Researcher: The target is an oxidoreductase from Enterobacteriaceae, possibly just one domain of it: MIRFAVVGTNWITKQFVDAAHETGKYKLTAIYSRSLEQAQAFAKDYPVEHLFTSLDELAQSPDVDAVYIASPNSLHFPQTRCS

The starting binder is a 126-residue nanobody: QVQLQESGGGLVQAGGSLRLSCAASGSTISNYPVGWYRQAPGKEREFVAGISSDGSTIYADSVKGRFTISRDNAKNTVYLQMNSLKPEDTAVYYCAVSDFGMFFLNGGGSEFYDYWGQGTQVTVSS

Predicted complex (target, then binder):
Amino acid sequence: MIRFAVVGTNWITKQFVDAAHETGKYKLTAIYSRSLEQAQAFAKDYPVEHLFTSLDELAQSPDVDAVYIASPNSLHFPQTRCS
Amino acid sequence: QVQLQESGGGLVQAGGSLRLSCAASGSTISNYPVGWYRQAPGKEREFVAGISSDGSTIYADSVKGRFTISRDNAKNTVYLQMNSLKPEDTAVYYCAVSDFGMFFLNGGGSEFYDYWGQGTQVTVSS
């Protein structure tokens, strides 16, 4: 079971978390957002052990094996999701 | 399928610099995160640096401030600029692409990457 964090709390991030959980191989354990309020709001739908507002603290967390990065512009696979 | 080829390794004196390249062929990697890992003899492979498709970067504590990861999507290539090199940086350096879109921050996840380069040796003399 791979424990992962998300960087960002947008709709694309929600889609990724749902897909990752469907595999049975990944568990969301941390959320990073520049805004604690946004991280807390995301955590209501996706409960986690840790909220971070510092990427350095996220990268050093012993409970995080991997990181998914989403940005406000969301340029990952999101060529189909540009607004 | 993608093939990855690292280059730019070599022998360098402590305090020196090297720039590693990870060139991809067969498929575009611009939409995927790319990571650099290293493995010294007798040690586990460890995360060095990662870069997302949008350019966000994460570094291991041991290299922060000395190494810079970057990407040139037009050349389908990711770079690792290594400054202020130390003997402890001696290792084979590998690049890897995660088609699931995640970086693995420790060696425990490395078996889940689908695409690895063959590695380039970096040797830092004291």

Where does it sit?

Modeller: Against target strands containing I2, F4 and A66 to I69, with helices and loops around them. Numbering runs sequentially along each chain, without an antibody scheme. Binder CDR3 residues F103 and L105 make backbone hydrogen bonds with target V67 and D65, while F100, M102 and F104 cover a hydrophobic patch including target I2, F4, F16 and A66. CDR2 touches target V67 and I69. Every structure and outcome here is a prediction, presumably a reasonable guess, and nothing is measured.

Researcher: What does S53D+D54V+S110E do to the binder?

Modeller: It is superior by the score and becomes the working design. In CDR2, position 53 goes from no steady contact to resting against target S71 and P72. Neither 54 nor CDR3 position 110 has a steady contact before or after. The new contact could help, but the three changes share the credit.

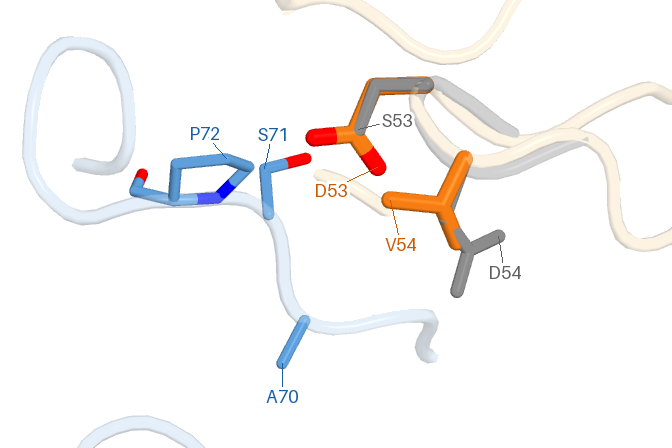
S53D+D54V near target A70, S71 and P72, with old side chains gray, new ones orange and target residues blue. Throughout, dashed lines are the polar contacts of just the one model drawn; the text goes by what most predictions agree on, which may be fewer bonds.

Researcher: What about N106Y in CDR3?

Modeller: By the score, it is far inferior. Binder N106 only grazes target D65 in the working design, yet tyrosine leaves no reliable pose. The ring may be too bulky beside that loop, though so light a contact explains little.

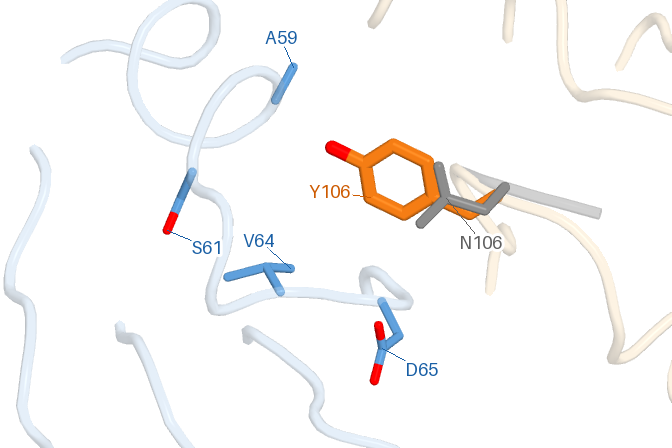
N106Y beside target V64 and D65.

Researcher: And Y32F+Y59F+N106Q?

Modeller: That variant is inferior by the score. Binder position 32 in CDR1 still has no steady contact, and 59 in CDR2 still brushes target A59. Q106 keeps an amide and lightly touches target V64 as well as D65. Elsewhere, binder F100 loses target R81, but I cannot assign the decline to one change.

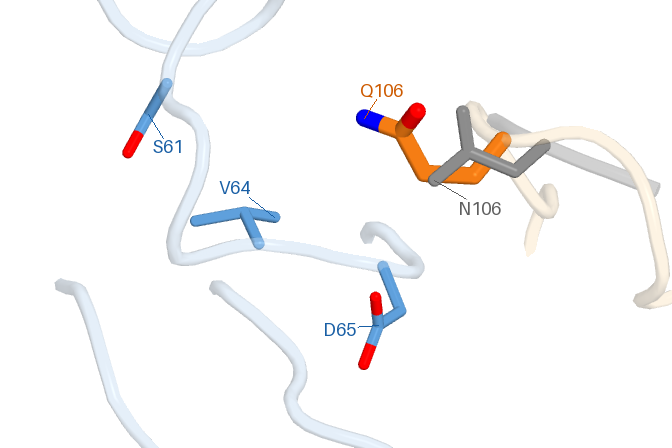
N106Q with target S61, V64 and D65.

Researcher: How does M102L fare?

Modeller: It is about level by the score, and the working design keeps methionine. M102 in CDR3 lies against target F4, F16, Y26 and Y68. Leucine retains F16 and Y68 and trades the others for A66, while binder F100 picks up target F77. This aromatic patch seems to accept either hydrophobic side chain.

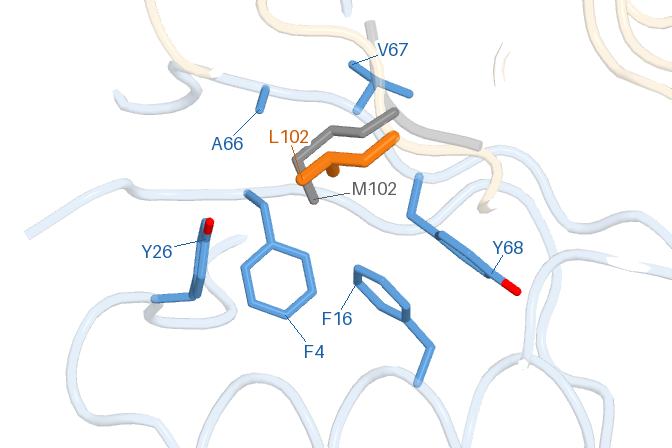
M102L among target F4, F16, Y26, A66 and Y68.

Researcher: Next door, what happens with G101L?

Modeller: The score puts it far inferior. Binder G101 makes a backbone hydrogen bond with target I69, and with leucine the binder has no dependable placement. A bulky, nonpolar side chain may be hard to accommodate where the backbones come so close.

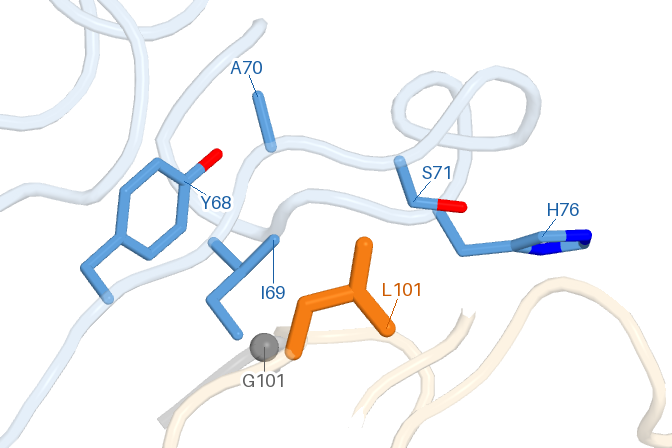
G101L near target Y68, I69, A70 and S71.

Researcher: How about D53F+F100W+F104L?

Modeller: It comes out inferior by the score. Binder F53 adds target A70 to S71 and P72, and W100 adds F77 to F16, P78 and R81. Binder N31 and Y32 also reach target P72 and N73, respectively. However, L104 keeps only target A66, where phenylalanine also covers I2. That loss may outweigh the gains, although the changes cannot be separated.

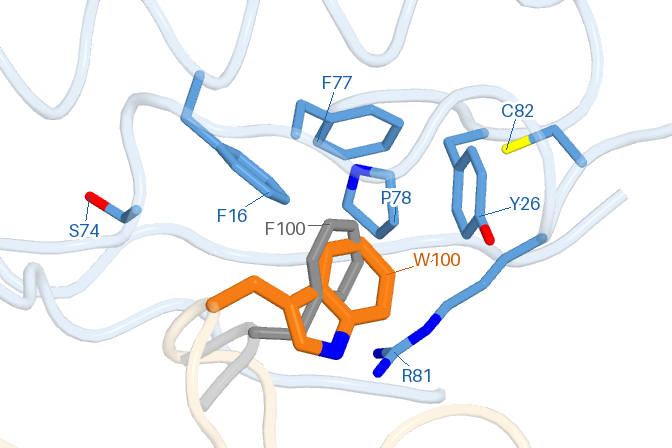
F100W with target F16, F77, P78 and R81.

Researcher: What is the result of I58T+F100S+F103V?

Modeller: Far inferior by the score, with no trustworthy pose. In the working design, binder I58 meets target A59 and V67, F100 meets F16, P78 and R81, and F103 lies on I69 while bonding to the V67 backbone. All three replacements offer less hydrophobic surface, which plausibly costs too much packing in combination.

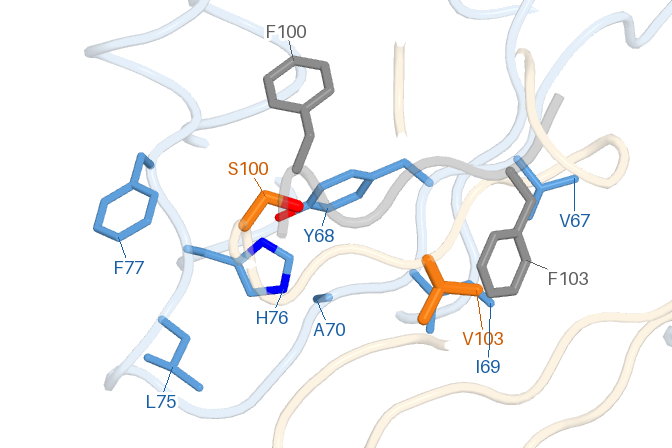
F100S+F103V near target V67, Y68, I69 and F77.

Researcher: And Y32K+I58L+L105T?

Modeller: This is far inferior by the score and has no settled pose. Binder Y32 has no steady contact to lose, but I58 and L105 both cover target A59 and V67, and L105 bonds to the D65 backbone. Reshaping one side chain and making the other smaller and polar may disrupt that shared patch. The added lysine could also contribute.

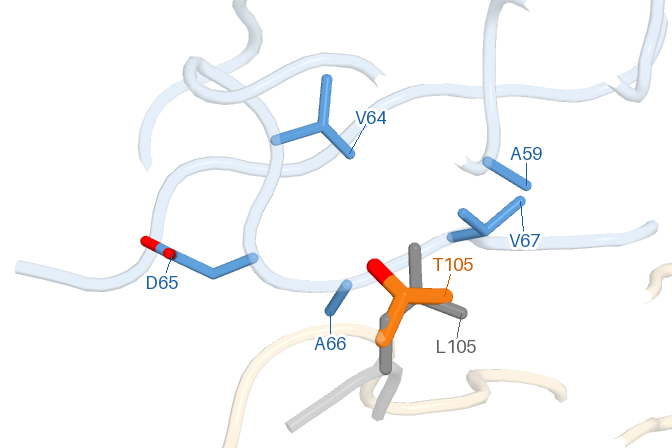
L105T beside target A59, V64, D65 and V67.

Researcher: What does S56I do in CDR2?

Modeller: By the score it is superior, so it joins the working design. Binder S56 only skims target L55, whereas isoleucine sits against A59 on the same helix. Binder V54 now meets target L55 and I69, and D53 takes over from S52 at I69. The gain probably comes from CDR2 settling onto this hydrophobic surface.

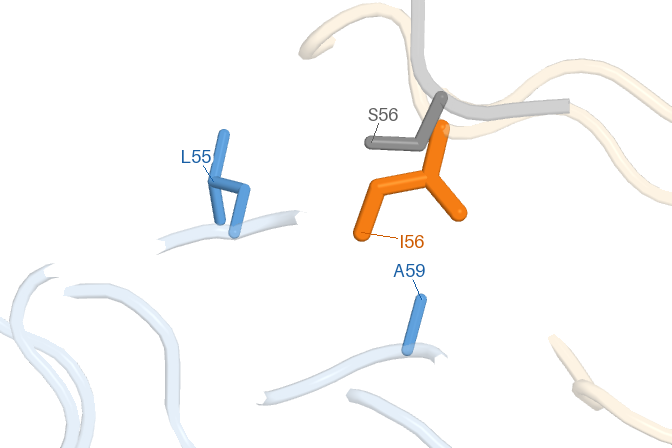
S56I with target L55 and A59.

Researcher: What if that position changes again, with I56R?

Modeller: The variant is far inferior by the score. Arginine contacts target V7 instead of A59, and binder D53 and V54 both lose their packing. Binder F112 gains target Y26, apparently without compensating. A long, charged side chain seems to unsettle the arrangement that isoleucine supports.

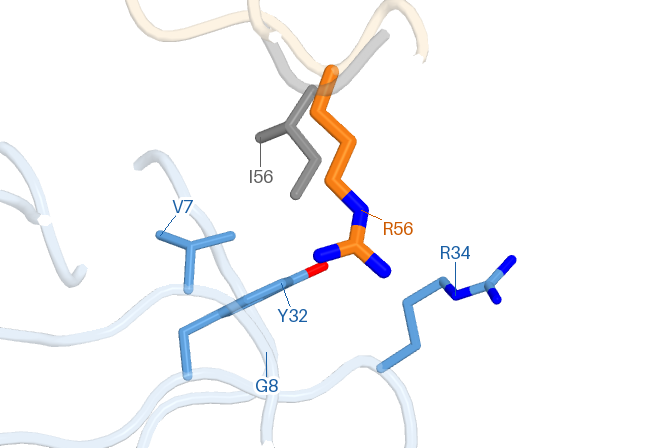
I56R near target V7, G8 and R34.

Researcher: And the combination D53S+V54S+I56R?

Modeller: It ranks as far inferior by the score. Binder R56 exchanges target A59 for a salt bridge with target D56. But S54 lacks valine's contacts with L55 and I69, and S53 hardly reaches I69. Binder F100 loses target P78, while F112 gains Y26. The charge pair evidently cannot make up for the lost packing.

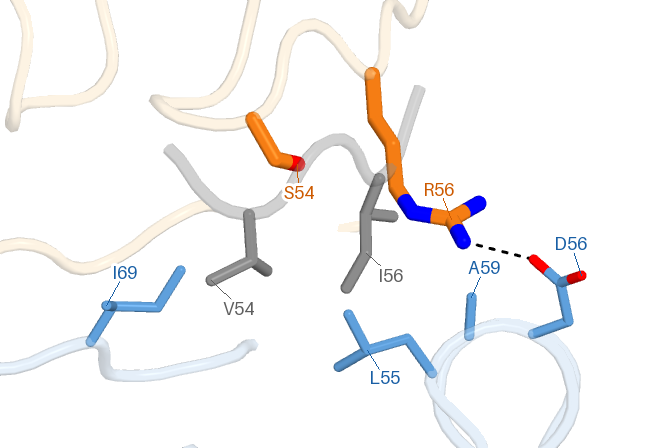
V54S+I56R with target L55, D56, A59 and I69.

Researcher: Where does D53S+F100P+G101D land?

Modeller: It is inferior by the score. Binder D101 preserves the backbone bond to target I69, packs along Y68 to S71 and adds hydrogen bonds to S71. So position 101 can hold a side chain, perhaps when it has a polar partner. Meanwhile, binder P100 keeps target R81 but gives up F16 and P78, and S53 has only a faint contact with I69. Losing the ring at 100 is a plausible cost, though this combination does not isolate it.

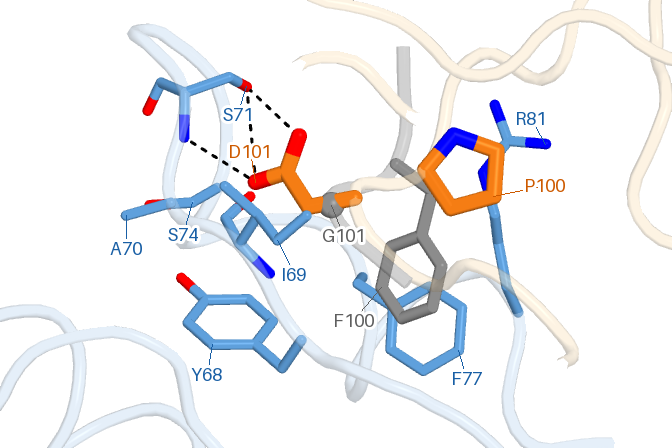
F100P+G101D near target Y68, I69, S71 and R81.

Researcher: What about L105E?

Modeller: Far inferior by the score. Binder L105 fits against target A59, V64, D65 and V67, besides its backbone bond to D65. Glutamate leaves the pose unresolved, probably because it puts a negative charge on a mostly hydrophobic patch, next to an aspartate.

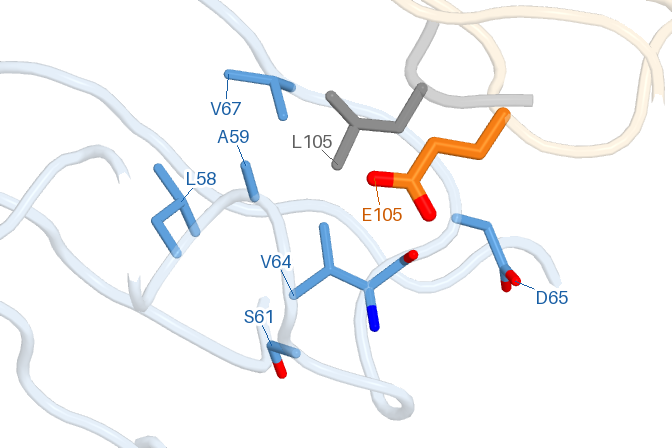
L105E among target A59, V64, D65 and V67.

Researcher: How does F100P do alone?

Modeller: The score rates it inferior. Binder F100 spans target F16, P78 and R81, while proline merely grazes Y68 and R81. It lacks the ring's reach and constrains the CDR3 backbone, either of which could hurt. This change may also account for the decline of the combination containing it.

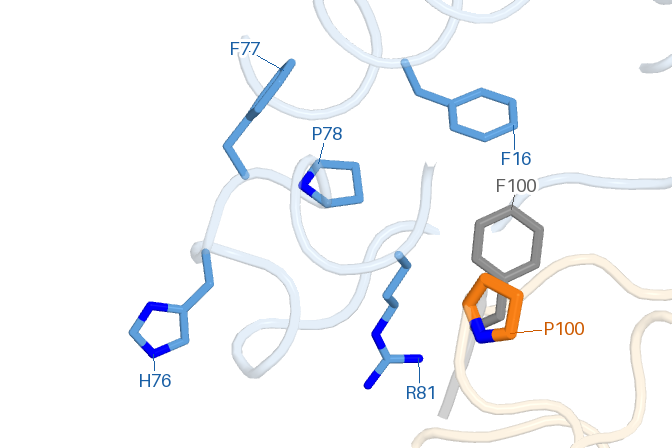
F100P near target F16, P78 and R81.

Researcher: And F112M, farther along CDR3?

Modeller: That is inferior by the score. Both side chains rest on target R81, and binder Y32 gains target S71, so the contacts offer no clear explanation. A flat ring may suit the arginine better than a flexible chain does.

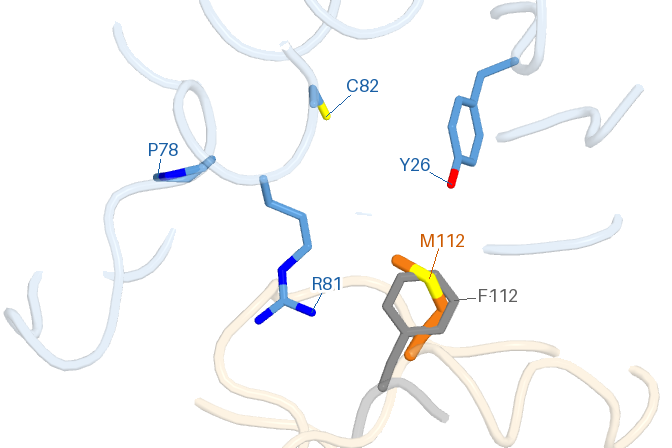
F112M with target Y26, P78 and R81.

Researcher: What happens with I56F?

Modeller: By the score, it is far inferior. Binder F56 leaves target A59 for V7 and L55, and the pose moves. Binder S52 and I58 regain target I69 and V67, respectively, and framework K64 pairs with target D56, but the packing of D53 and V54 disappears. Taking serine, arginine and phenylalanine together, isoleucine's advantage seems to involve compact shape as well as hydrophobicity.

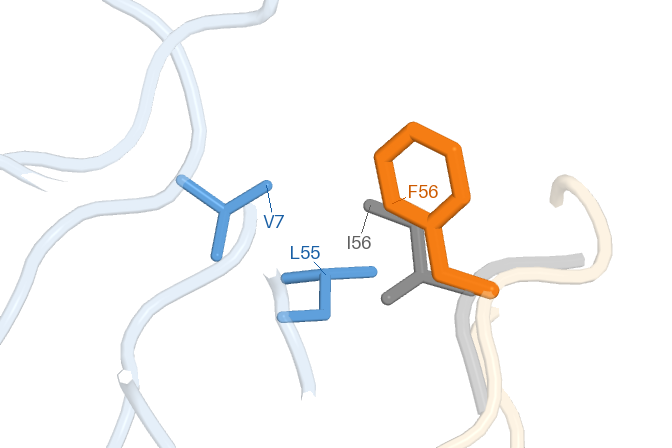
I56F beside target V7 and L55.

Researcher: What about D53S alone?

Modeller: It is superior by the score and enters the working design. Binder D53 lies against target I69, while the restored serine only brushes it. Removing a charge from beside a hydrophobic side chain may be worth more than the contact. This also suggests that D53S is not what holds back the two combinations containing it.

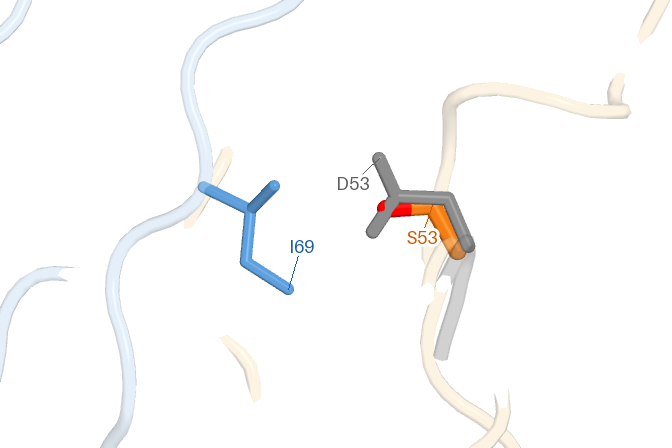
D53S next to target I69.

Researcher: Which design is best overall?

Modeller: The one carrying D54V+S56I+S110E, with position 53 back to serine. It is far superior to the start by the score, and its interface is confidently predicted: QVQLQESGGGLVQAGGSLRLSCAASGSTISNYPVGWYRQAPGKEREFVAGISSVGITIYADSVKGRFTISRDNAKNTVYLQMNSLKPEDTAVYYCAVSDFGMFFLNGGGEEFYDYWGQGTQVTVSS

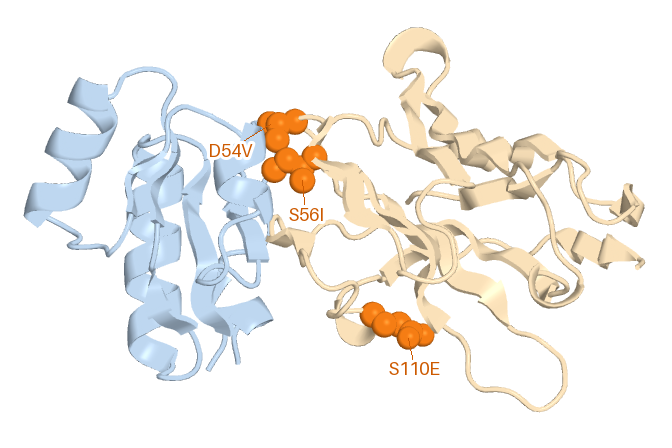
The whole final complex, with the target pale blue, the binder pale orange and side chains that differ from the start as orange spheres.

Researcher: What does this target want from a binder?

Modeller: The predictions favor a CDR3 that pairs with the target's backbone, through binder G101 to I69, F103 to V67 and L105 to D65, with hydrophobic side chains around those bonds. That means phenylalanine at 100 for target F16 and R81, methionine or leucine at 102 for the aromatic patch, and leucine at 105 for A59, V64 and V67. Binder F104 covers target I2 and A66, though its contribution is not isolated. Target R81 also meets binder F112, where phenylalanine is preferred to methionine, and forms salt bridges with binder D99 and D114, both untested.

In CDR2, the predictions favor serine over aspartate at 53, valine at 54 against target L55 and I69, and isoleucine at 56. I56 is not among the final design's main contacts, so it may help by positioning its neighbors. The changes to avoid are arginine or phenylalanine at 56, proline at 100, leucine at 101, glutamate at 105 and tyrosine at 106. An extra contact or salt bridge is not expected to pay for disturbing the hydrophobic packing.